Designing a nanobody against an alpha/beta hydrolase fold-3 protein

The surface this nanobody covers lies near the C-terminal end of its target, where a helix runs alongside a strand and neighbouring loops offer charged side chains. The target is an alpha/beta hydrolase fold-3 domain-containing protein from Curtobacterium. All structures and binding outcomes here are computed predictions, not measurements.

Target sequence: MGVRAVLEAVRHRDAGALFLGGASAGACLAAAVTRTLPAESRPDGLFFAYGFFHAHTPRDAAVTRSLRGHRRLTHPPALLDRANRNLVGRGALPETAFPGGQDLTTFPPVLMVDAEHDTMRSSGDRFGVELRTAAVDIERHVLPGARRAFLNRPGTPDSDTTLDLVTAWALTFRV

Starting nanobody: QVQLQESGGGLVQAGGSLRLSCAASGNSFSTNTMGWYRQAPGKEREFVAAISGRGKAGYADSVKGRFTISRDNAKNTVYLQMNSLKPEDTAVYYCASISQRYWGQGTQVTVSS

The two are predicted to dock like this:
Amino acid sequence: MGVRAVLEAVRHRDAGALFLGGASAGACLAAAVTRTLPAESRPDGLFFAYGFFHAHTPRDAAVTRSLRGHRRLTHPPALLDRANRNLVGRGALPETAFPGGQDLTTFPPVLMVDAEHDTMRSSGDRFGVELRTAAVDIERHVLPGARRAFLNRPGTPDSDTTLDLVTAWALTFRV
Amino acid sequence: QVQLQESGGGLVQAGGSLRLSCAASGNSFSTNTMGWYRQAPGKEREFVAAISGRGKAGYADSVKGRFTISRDNAKNTVYLQMNSLKPEDTAVYYCASISQRYWGQGTQVTVSS
Repeated sequence: MGVRAVLEAVRHRDAGALFLGGASAGACLAAAVTRTLPAESRPDGLFFAYGFFHAHTPRDAAVTRSLRGHRRLTHPPALLDRANRNLVGRGALPETAFPGGQDLTTFPPVLMVDAEHDTMRSSGDRFGVELRTAAVDIERHVLPGARRAFLNRPGTPDSDTTLDLVTAWALTFRV
Repeated sequence: QVQLQESGGGLVQAGGSLRLSCAASGNSFSTNTMGWYRQAPGKEREFVAAISGRGKAGYADSVKGRFTISRDNAKNTVYLQMNSLKPEDTAVYYCASISQRYWGQGTQVTVSS
């Protein structure tokens, strides 16, 4: 299973806009970095694709039920939690560096595009609620039928839909 | 499960205006990002405009300032007001529910000089 970070800075000449984003672990990193940035360095918008944001993956029976098919057998939440703990334990990120459950009130507008059939979608679901609670401007889409890492498969319907959504969203920042 | 029906196309002289409508049926309209795309004969489909469920709109450079996208969630309808039309705006215009990948059948817009 590949993890692919999508980091994109888009500056439009007339309005000037800087975006930061990522997929999977890159989304976690983009969110974590944004929490540490001073106001003058913050991007104008954030994009997260099938991200995870918490050191411990929240459990959600509805999400687990939506994974029935073949993916319920290969990516149990407990195994994903172990992978996250291993990352923290090797000193890559302390647990407090995960953005979930932290102060998000400084976040700029956020676009989230998640996969319906993703064992980590409960982290995205919870982070979406946390962003709304912090009064962050959030637009979120859960793609029907999609599996995580769809941006690693260019030219597929899920990848194309995501690019269309990102493009449309980014254009709302232009004058 | 979502059905989209465009209307409002037709023939108009350069400099004129048209208003396209897209009636949507099905659930979750108010949360969907809706868009307009167009395709001229022999060309690839191109993005025209999109509007989020929250009402934020974005436009392709070629139409910005001339076209306005809007939505009426009570009527499950998306609109495209097209002003200052040019012959290069001639195309079949398609309404789309971007996140669900549903498309309308298209409506022809022809701009004569």

Residues are numbered sequentially along each chain, not by an antibody scheme. At the start, the binder's T33 in CDR1 hydrogen-bonds to E139 and H141 on the target's strand. Its framework F47 and its CDR3 residues I98 and R101 lie along the helix. The binder's R54 and K56 form salt bridges with target D137, and its D61 forms one with target R174. Each step changes the best design so far, and every substitution is in the binder.

What happens when R101 in CDR3 becomes methionine? R101M is predicted to diminish binding sharply. The arginine rests against target P157 and T161 and hydrogen-bonds to T161. Methionine keeps much of the length without the polar tip, but the variant cannot be placed reliably on the target, so there are no new contacts to explain the loss. The starting design stays.

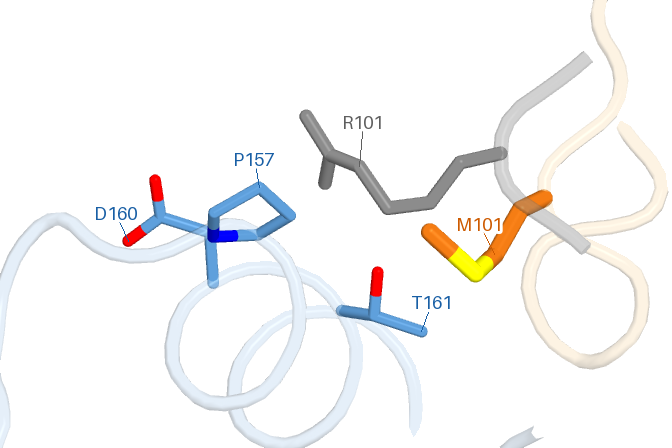
R101M beside target P157, D160 and T161, with the old side chain in gray, the new one in orange and the target's residues in blue. Each close-up shows one of several predicted models, with close polar atoms joined by dashes; the text counts only contacts that most of the models share.

How does R54N in CDR2 fare? The modelled interface improves. Arginine lies against target D137, forms a salt bridge with it and hydrogen-bonds to the backbone of I138, whereas asparagine simply hydrogen-bonds to D137. With binder K56 already pairing with that aspartate, a second long, flexible cation may be unnecessary. R54N is carried forward.

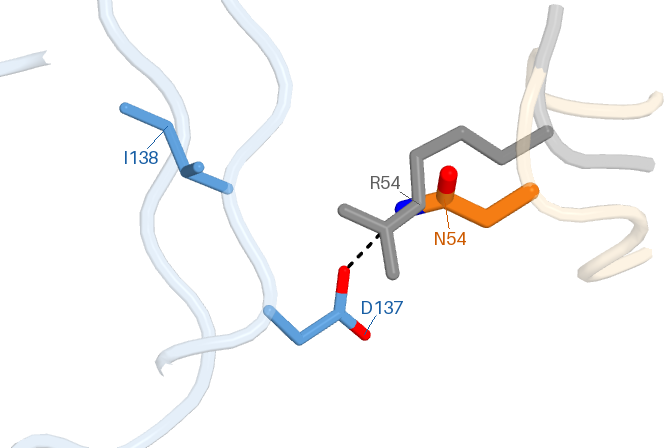
R54N with target D137 and I138.

What about the pair S52N and G58N, also in CDR2? The modelled interface deteriorates badly. The serine only grazes target E139, and the glycine lightly meets L171 and T172. With both enlarged, no dependable bound arrangement emerges. Crowding is a possible cause, but this step cannot tell which substitution is responsible, and both are dropped.

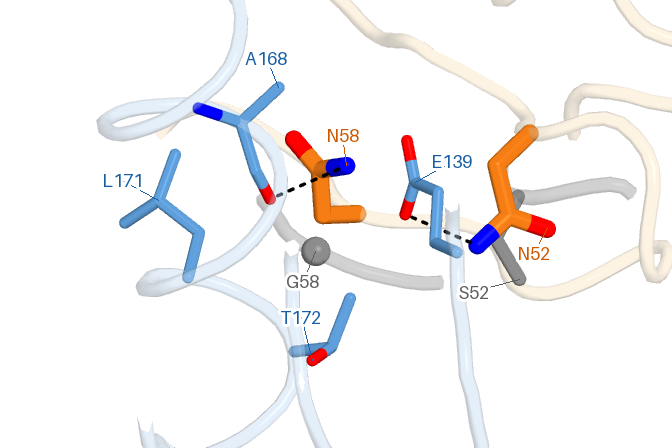
S52N and G58N with target E139, A168, L171 and T172.

What does S99Y do in CDR3? It is predicted to diminish binding greatly. The serine hydrogen-bonds to target H141 and sits against both H141 and L165, where strand meets helix. The tyrosine variant has no trustworthy placement, which suggests that the ring may be too large for this junction. Serine stays for this round.

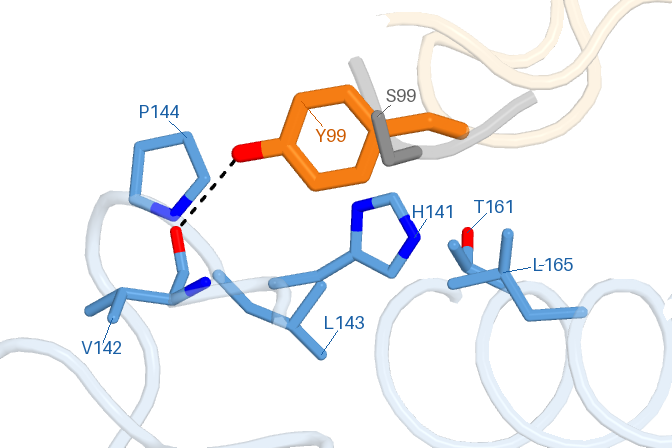
S99Y with target H141, V142, L143, P144, T161 and L165.

And if A50P and Y59M are made together in CDR2? The pair is predicted to boost binding. Alanine at position 50 touches target A168, while proline reaches L171 as well, and binder F47 gains contact with target T167. Methionine at 59, like the tyrosine before it, only brushes L171 and R174. Fuller coverage of the helix's nonpolar face is a plausible reason, though neither substitution is tested alone. Both join R54N in the best design so far.

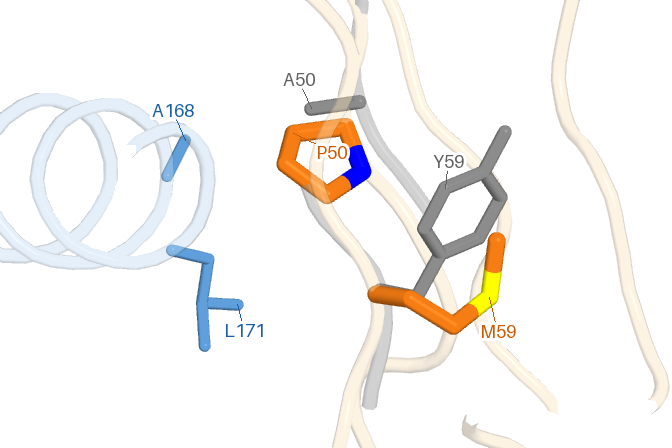
A50P and Y59M with target A168 and L171.

How does the design respond to S99N? The modelled interface improves. In the current model the serine contacts only target H141, and asparagine extends that contact to L165. Binder K64 loses its hydrogen bond to the backbone of target V175, but the balance is still favorable. A modestly larger polar side chain seems to fill the space between strand and helix, and S99N is kept.

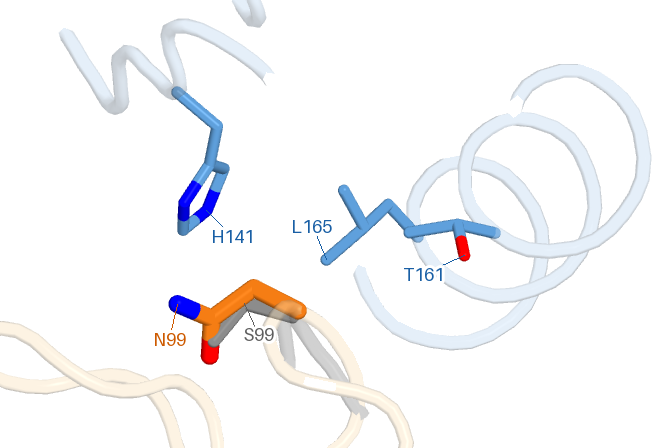
S99N with target H141, T161 and L165.

What follows from G58V in CDR2? Predicted binding is much diminished. Glycine sits lightly against target L171, T172 and V175. Valine presses on L171, and binder Y37 gains a hydrogen bond to target D164, but binder P50 loses its own contact with L171. The added bulk may shift the nanobody on the helix, so the glycine is retained.

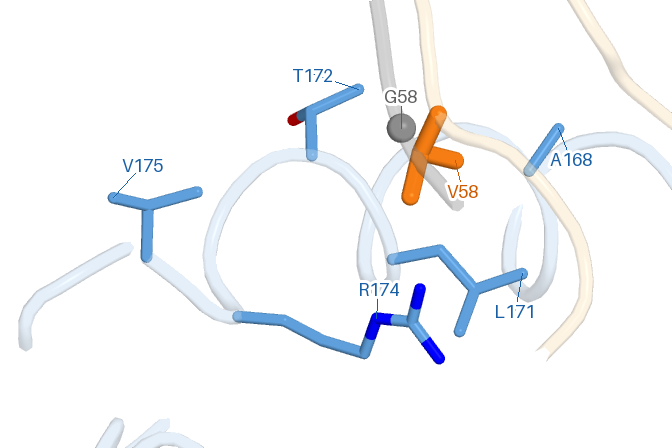
G58V with target A168, L171, T172, R174 and V175.

What is the effect of T33I in CDR1? The modelled interface deteriorates severely. Threonine hydrogen-bonds to target E139 and H141 and leans on L165. Isoleucine is also branched but has no hydroxyl, and it makes only glancing contact with those residues and A168. The lost hydrogen bonds are the likely cause, and T33 remains.

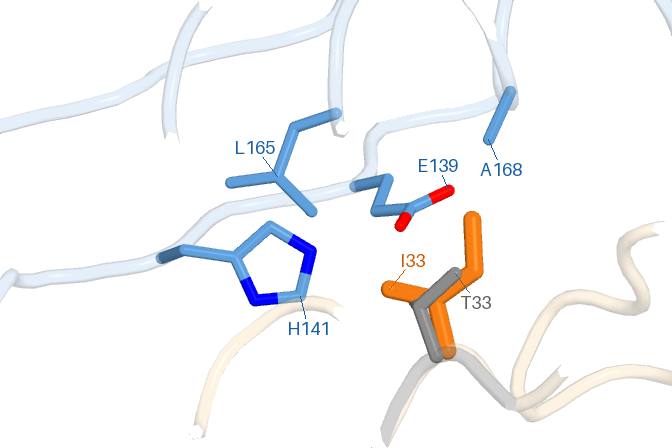
T33I with target E139, H141, L165 and A168.

How does glutamate do at position 58? G58E is predicted to diminish binding by a wide margin. Like valine, it replaces glycine's light touch on target L171, T172 and V175 with firmer contact on L171. A similar result from such different chemistry points to limited room, or to a backbone shape that needs glycine. The substitution is discarded.

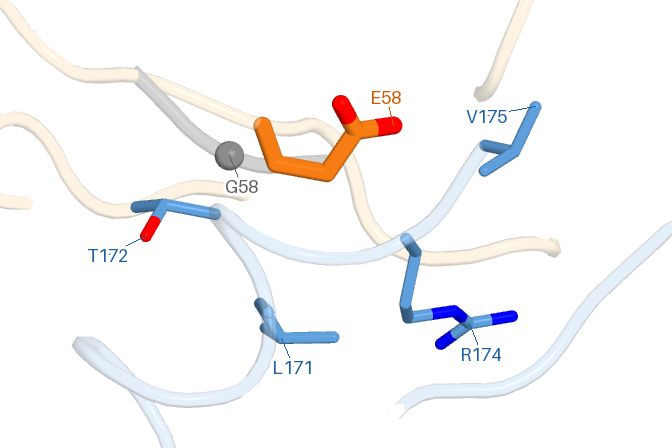
G58E with target L171, T172, R174 and V175.

What happens with N54D in CDR2? Predicted binding is essentially unchanged. By now the asparagine only skims target D137, and aspartate puts a like charge near it. Meanwhile binder K64 regains its hydrogen bond to the V175 backbone, and binder R101 picks up contact with target D160. Either these gains offset the repulsion or this peripheral site matters little. N54 stays.

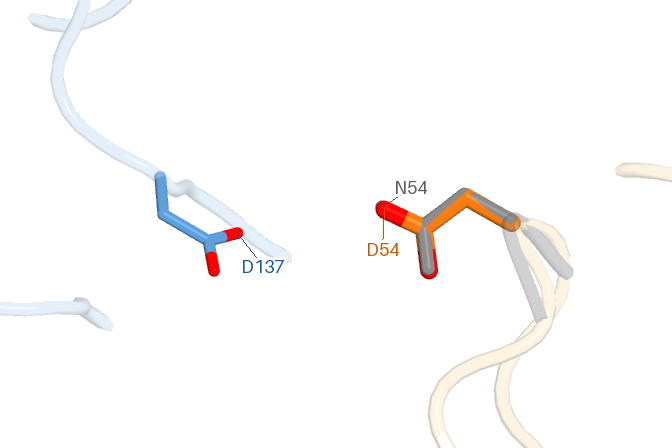
N54D with target D137.

What do I98Y and R101S do together in CDR3? The modelled interface deteriorates. Isoleucine lies against target D164 and L165, while tyrosine keeps D164 and trades L165 for A168. Serine at 101 hydrogen-bonds to D164, replacing arginine's salt bridge there and giving up P157 and T161. Binder F47 gains contact with D164, and binder N99 swaps close packing against H141 for a hydrogen bond. Binder T33, however, loses its hold on H141 and L165. That disturbance may explain the result, but it cannot be assigned to either substitution, and neither is kept.

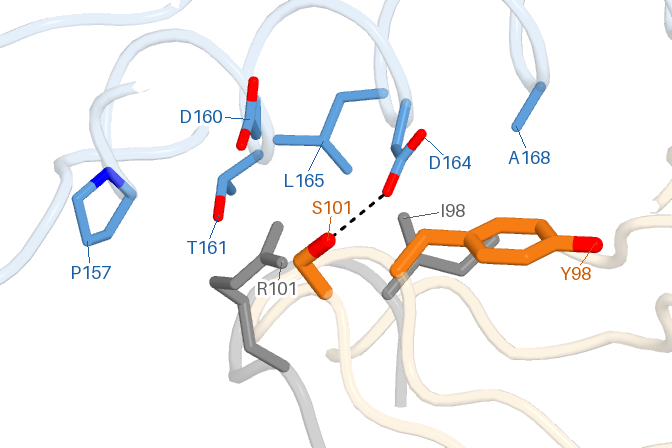
I98Y and R101S with target P157, D160, T161, D164, L165 and A168.

What if I98Y is paired with N99S instead? This combination is predicted to diminish binding steeply. Tyrosine leaves target D164 and L165 for A168, and serine only faintly touches H141, T161 and L165, without asparagine's close fit. Binder F47 loses A168 and gains D164, and T33 again loses its H141 hydrogen bond and L165 contact. The repeat casts suspicion on the tyrosine, although N99S also undoes an earlier gain. The best design so far stands.

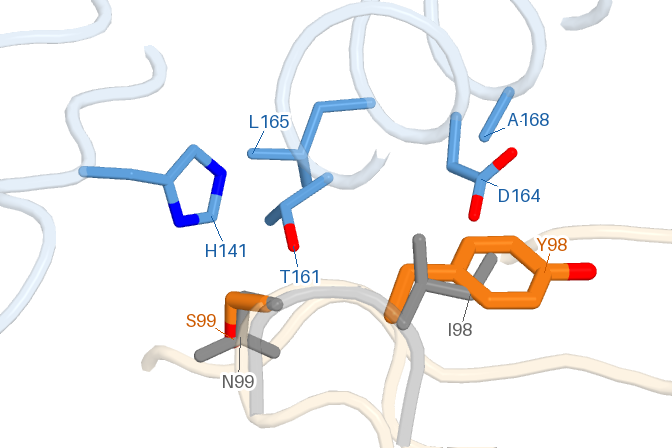
I98Y and N99S with target H141, T161, D164, L165 and A168.

Where does A57V in CDR2 lead? The modelled interface holds about level. Alanine and valine both make only marginal contact with target T172 and V175, so the extra carbons apparently find nothing to fill or obstruct. Alanine is retained.

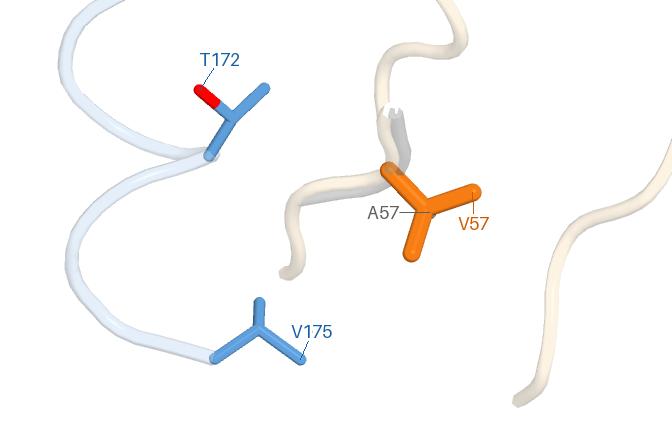
A57V with target T172 and V175.

And threonine at position 58? With G58T, the modelled interface deteriorates markedly. Once more, glycine's slight contacts with target L171, T172 and V175 give way to a side chain set against L171. Nonpolar, charged and now small polar replacements all fare poorly, supporting the inference that this position is best without a side chain. G58 stays.

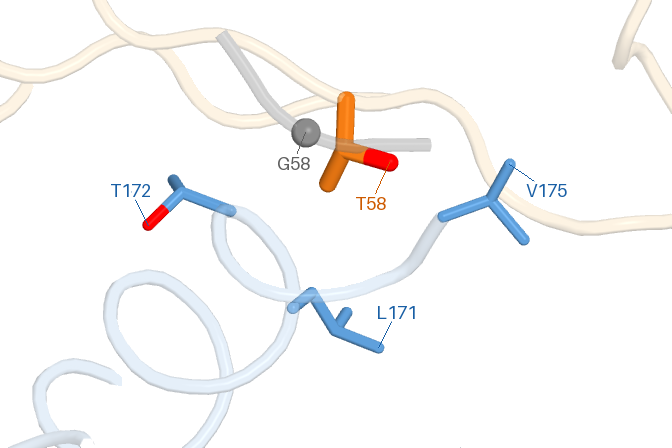
G58T with target L171, T172 and V175.

How does N99Y fare in CDR3? It is predicted to diminish binding substantially. Asparagine spans target H141 and L165. Tyrosine keeps H141 but leaves L165, reaching L143 and P144 and hydrogen-bonding to the backbone of V142. At the same time, binder T33 loses its hydrogen bond to H141, and binder R101 loses contact with P157. The ring seems to win its new contacts by unsettling existing ones, in keeping with the earlier tyrosine result here. N99 is retained.

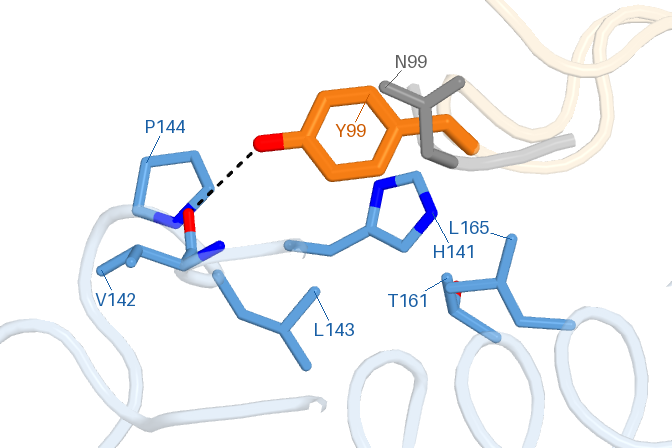
N99Y with target H141, V142, L143, P144, T161 and L165.

What becomes of the design with R101A in CDR3? Predicted binding stays about the same. Arginine contacts target P157, hydrogen-bonds to T161 and forms a salt bridge with D164, while alanine scarcely reaches T161. Those interactions therefore look dispensable in this design. The contacts do not explain why methionine did so much worse, although it was tried in the starting nanobody. R101 is left in place.

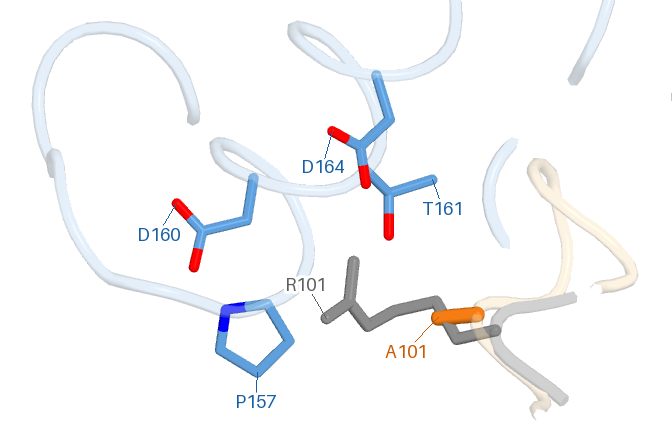
R101A with target P157, D160, T161 and D164.

The best design overall carries A50P, R54N, Y59M and S99N. It is predicted to bind far better than the starting nanobody, with moderate confidence in the modelled interface.

Final nanobody: QVQLQESGGGLVQAGGSLRLSCAASGNSFSTNTMGWYRQAPGKEREFVAPISGNGKAGMADSVKGRFTISRDNAKNTVYLQMNSLKPEDTAVYYCASINQRYWGQGTQVTVSS

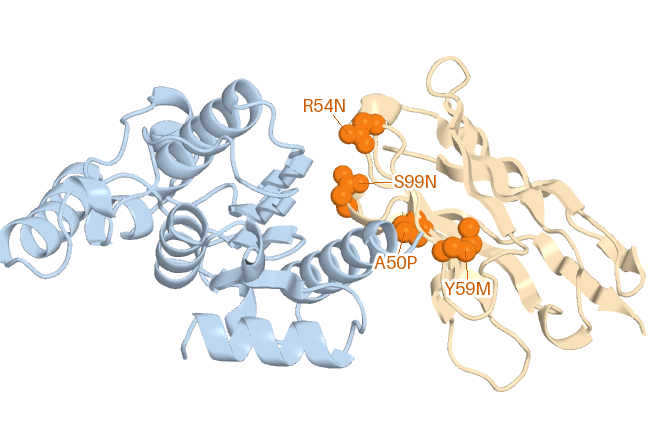
The whole final complex, with the target in pale blue, the binder in pale orange and the side chains that differ from the start as orange spheres.

The predictions favor a binder that holds the target's strand and helix together. On the strand, they favor threonine at binder position 33, hydrogen-bonding to target E139 and H141, and a compact asparagine at 99, spanning H141 and L165. On the helix, the favored design uses nonpolar side chains: F47 and P50 over target A168 and L171, and I98 against D164 and L165. Glycine is preferred at binder position 58. Salt bridges from binder K56 to target D137 and from binder D61 to target R174 flank the site, though neither is tested by substitution.

There is more latitude at binder position 54, where asparagine and aspartate do similarly, at 57, which accepts valine, and at 101, which accepts alanine despite the poor result with methionine. The predictions argue against adding a side chain at 58, replacing the threonine at 33 with a purely nonpolar residue, or putting tyrosine at 99 and possibly 98. Against this surface, they disfavor added bulk that gains a local contact while loosening the hold on target H141, L165 or L171.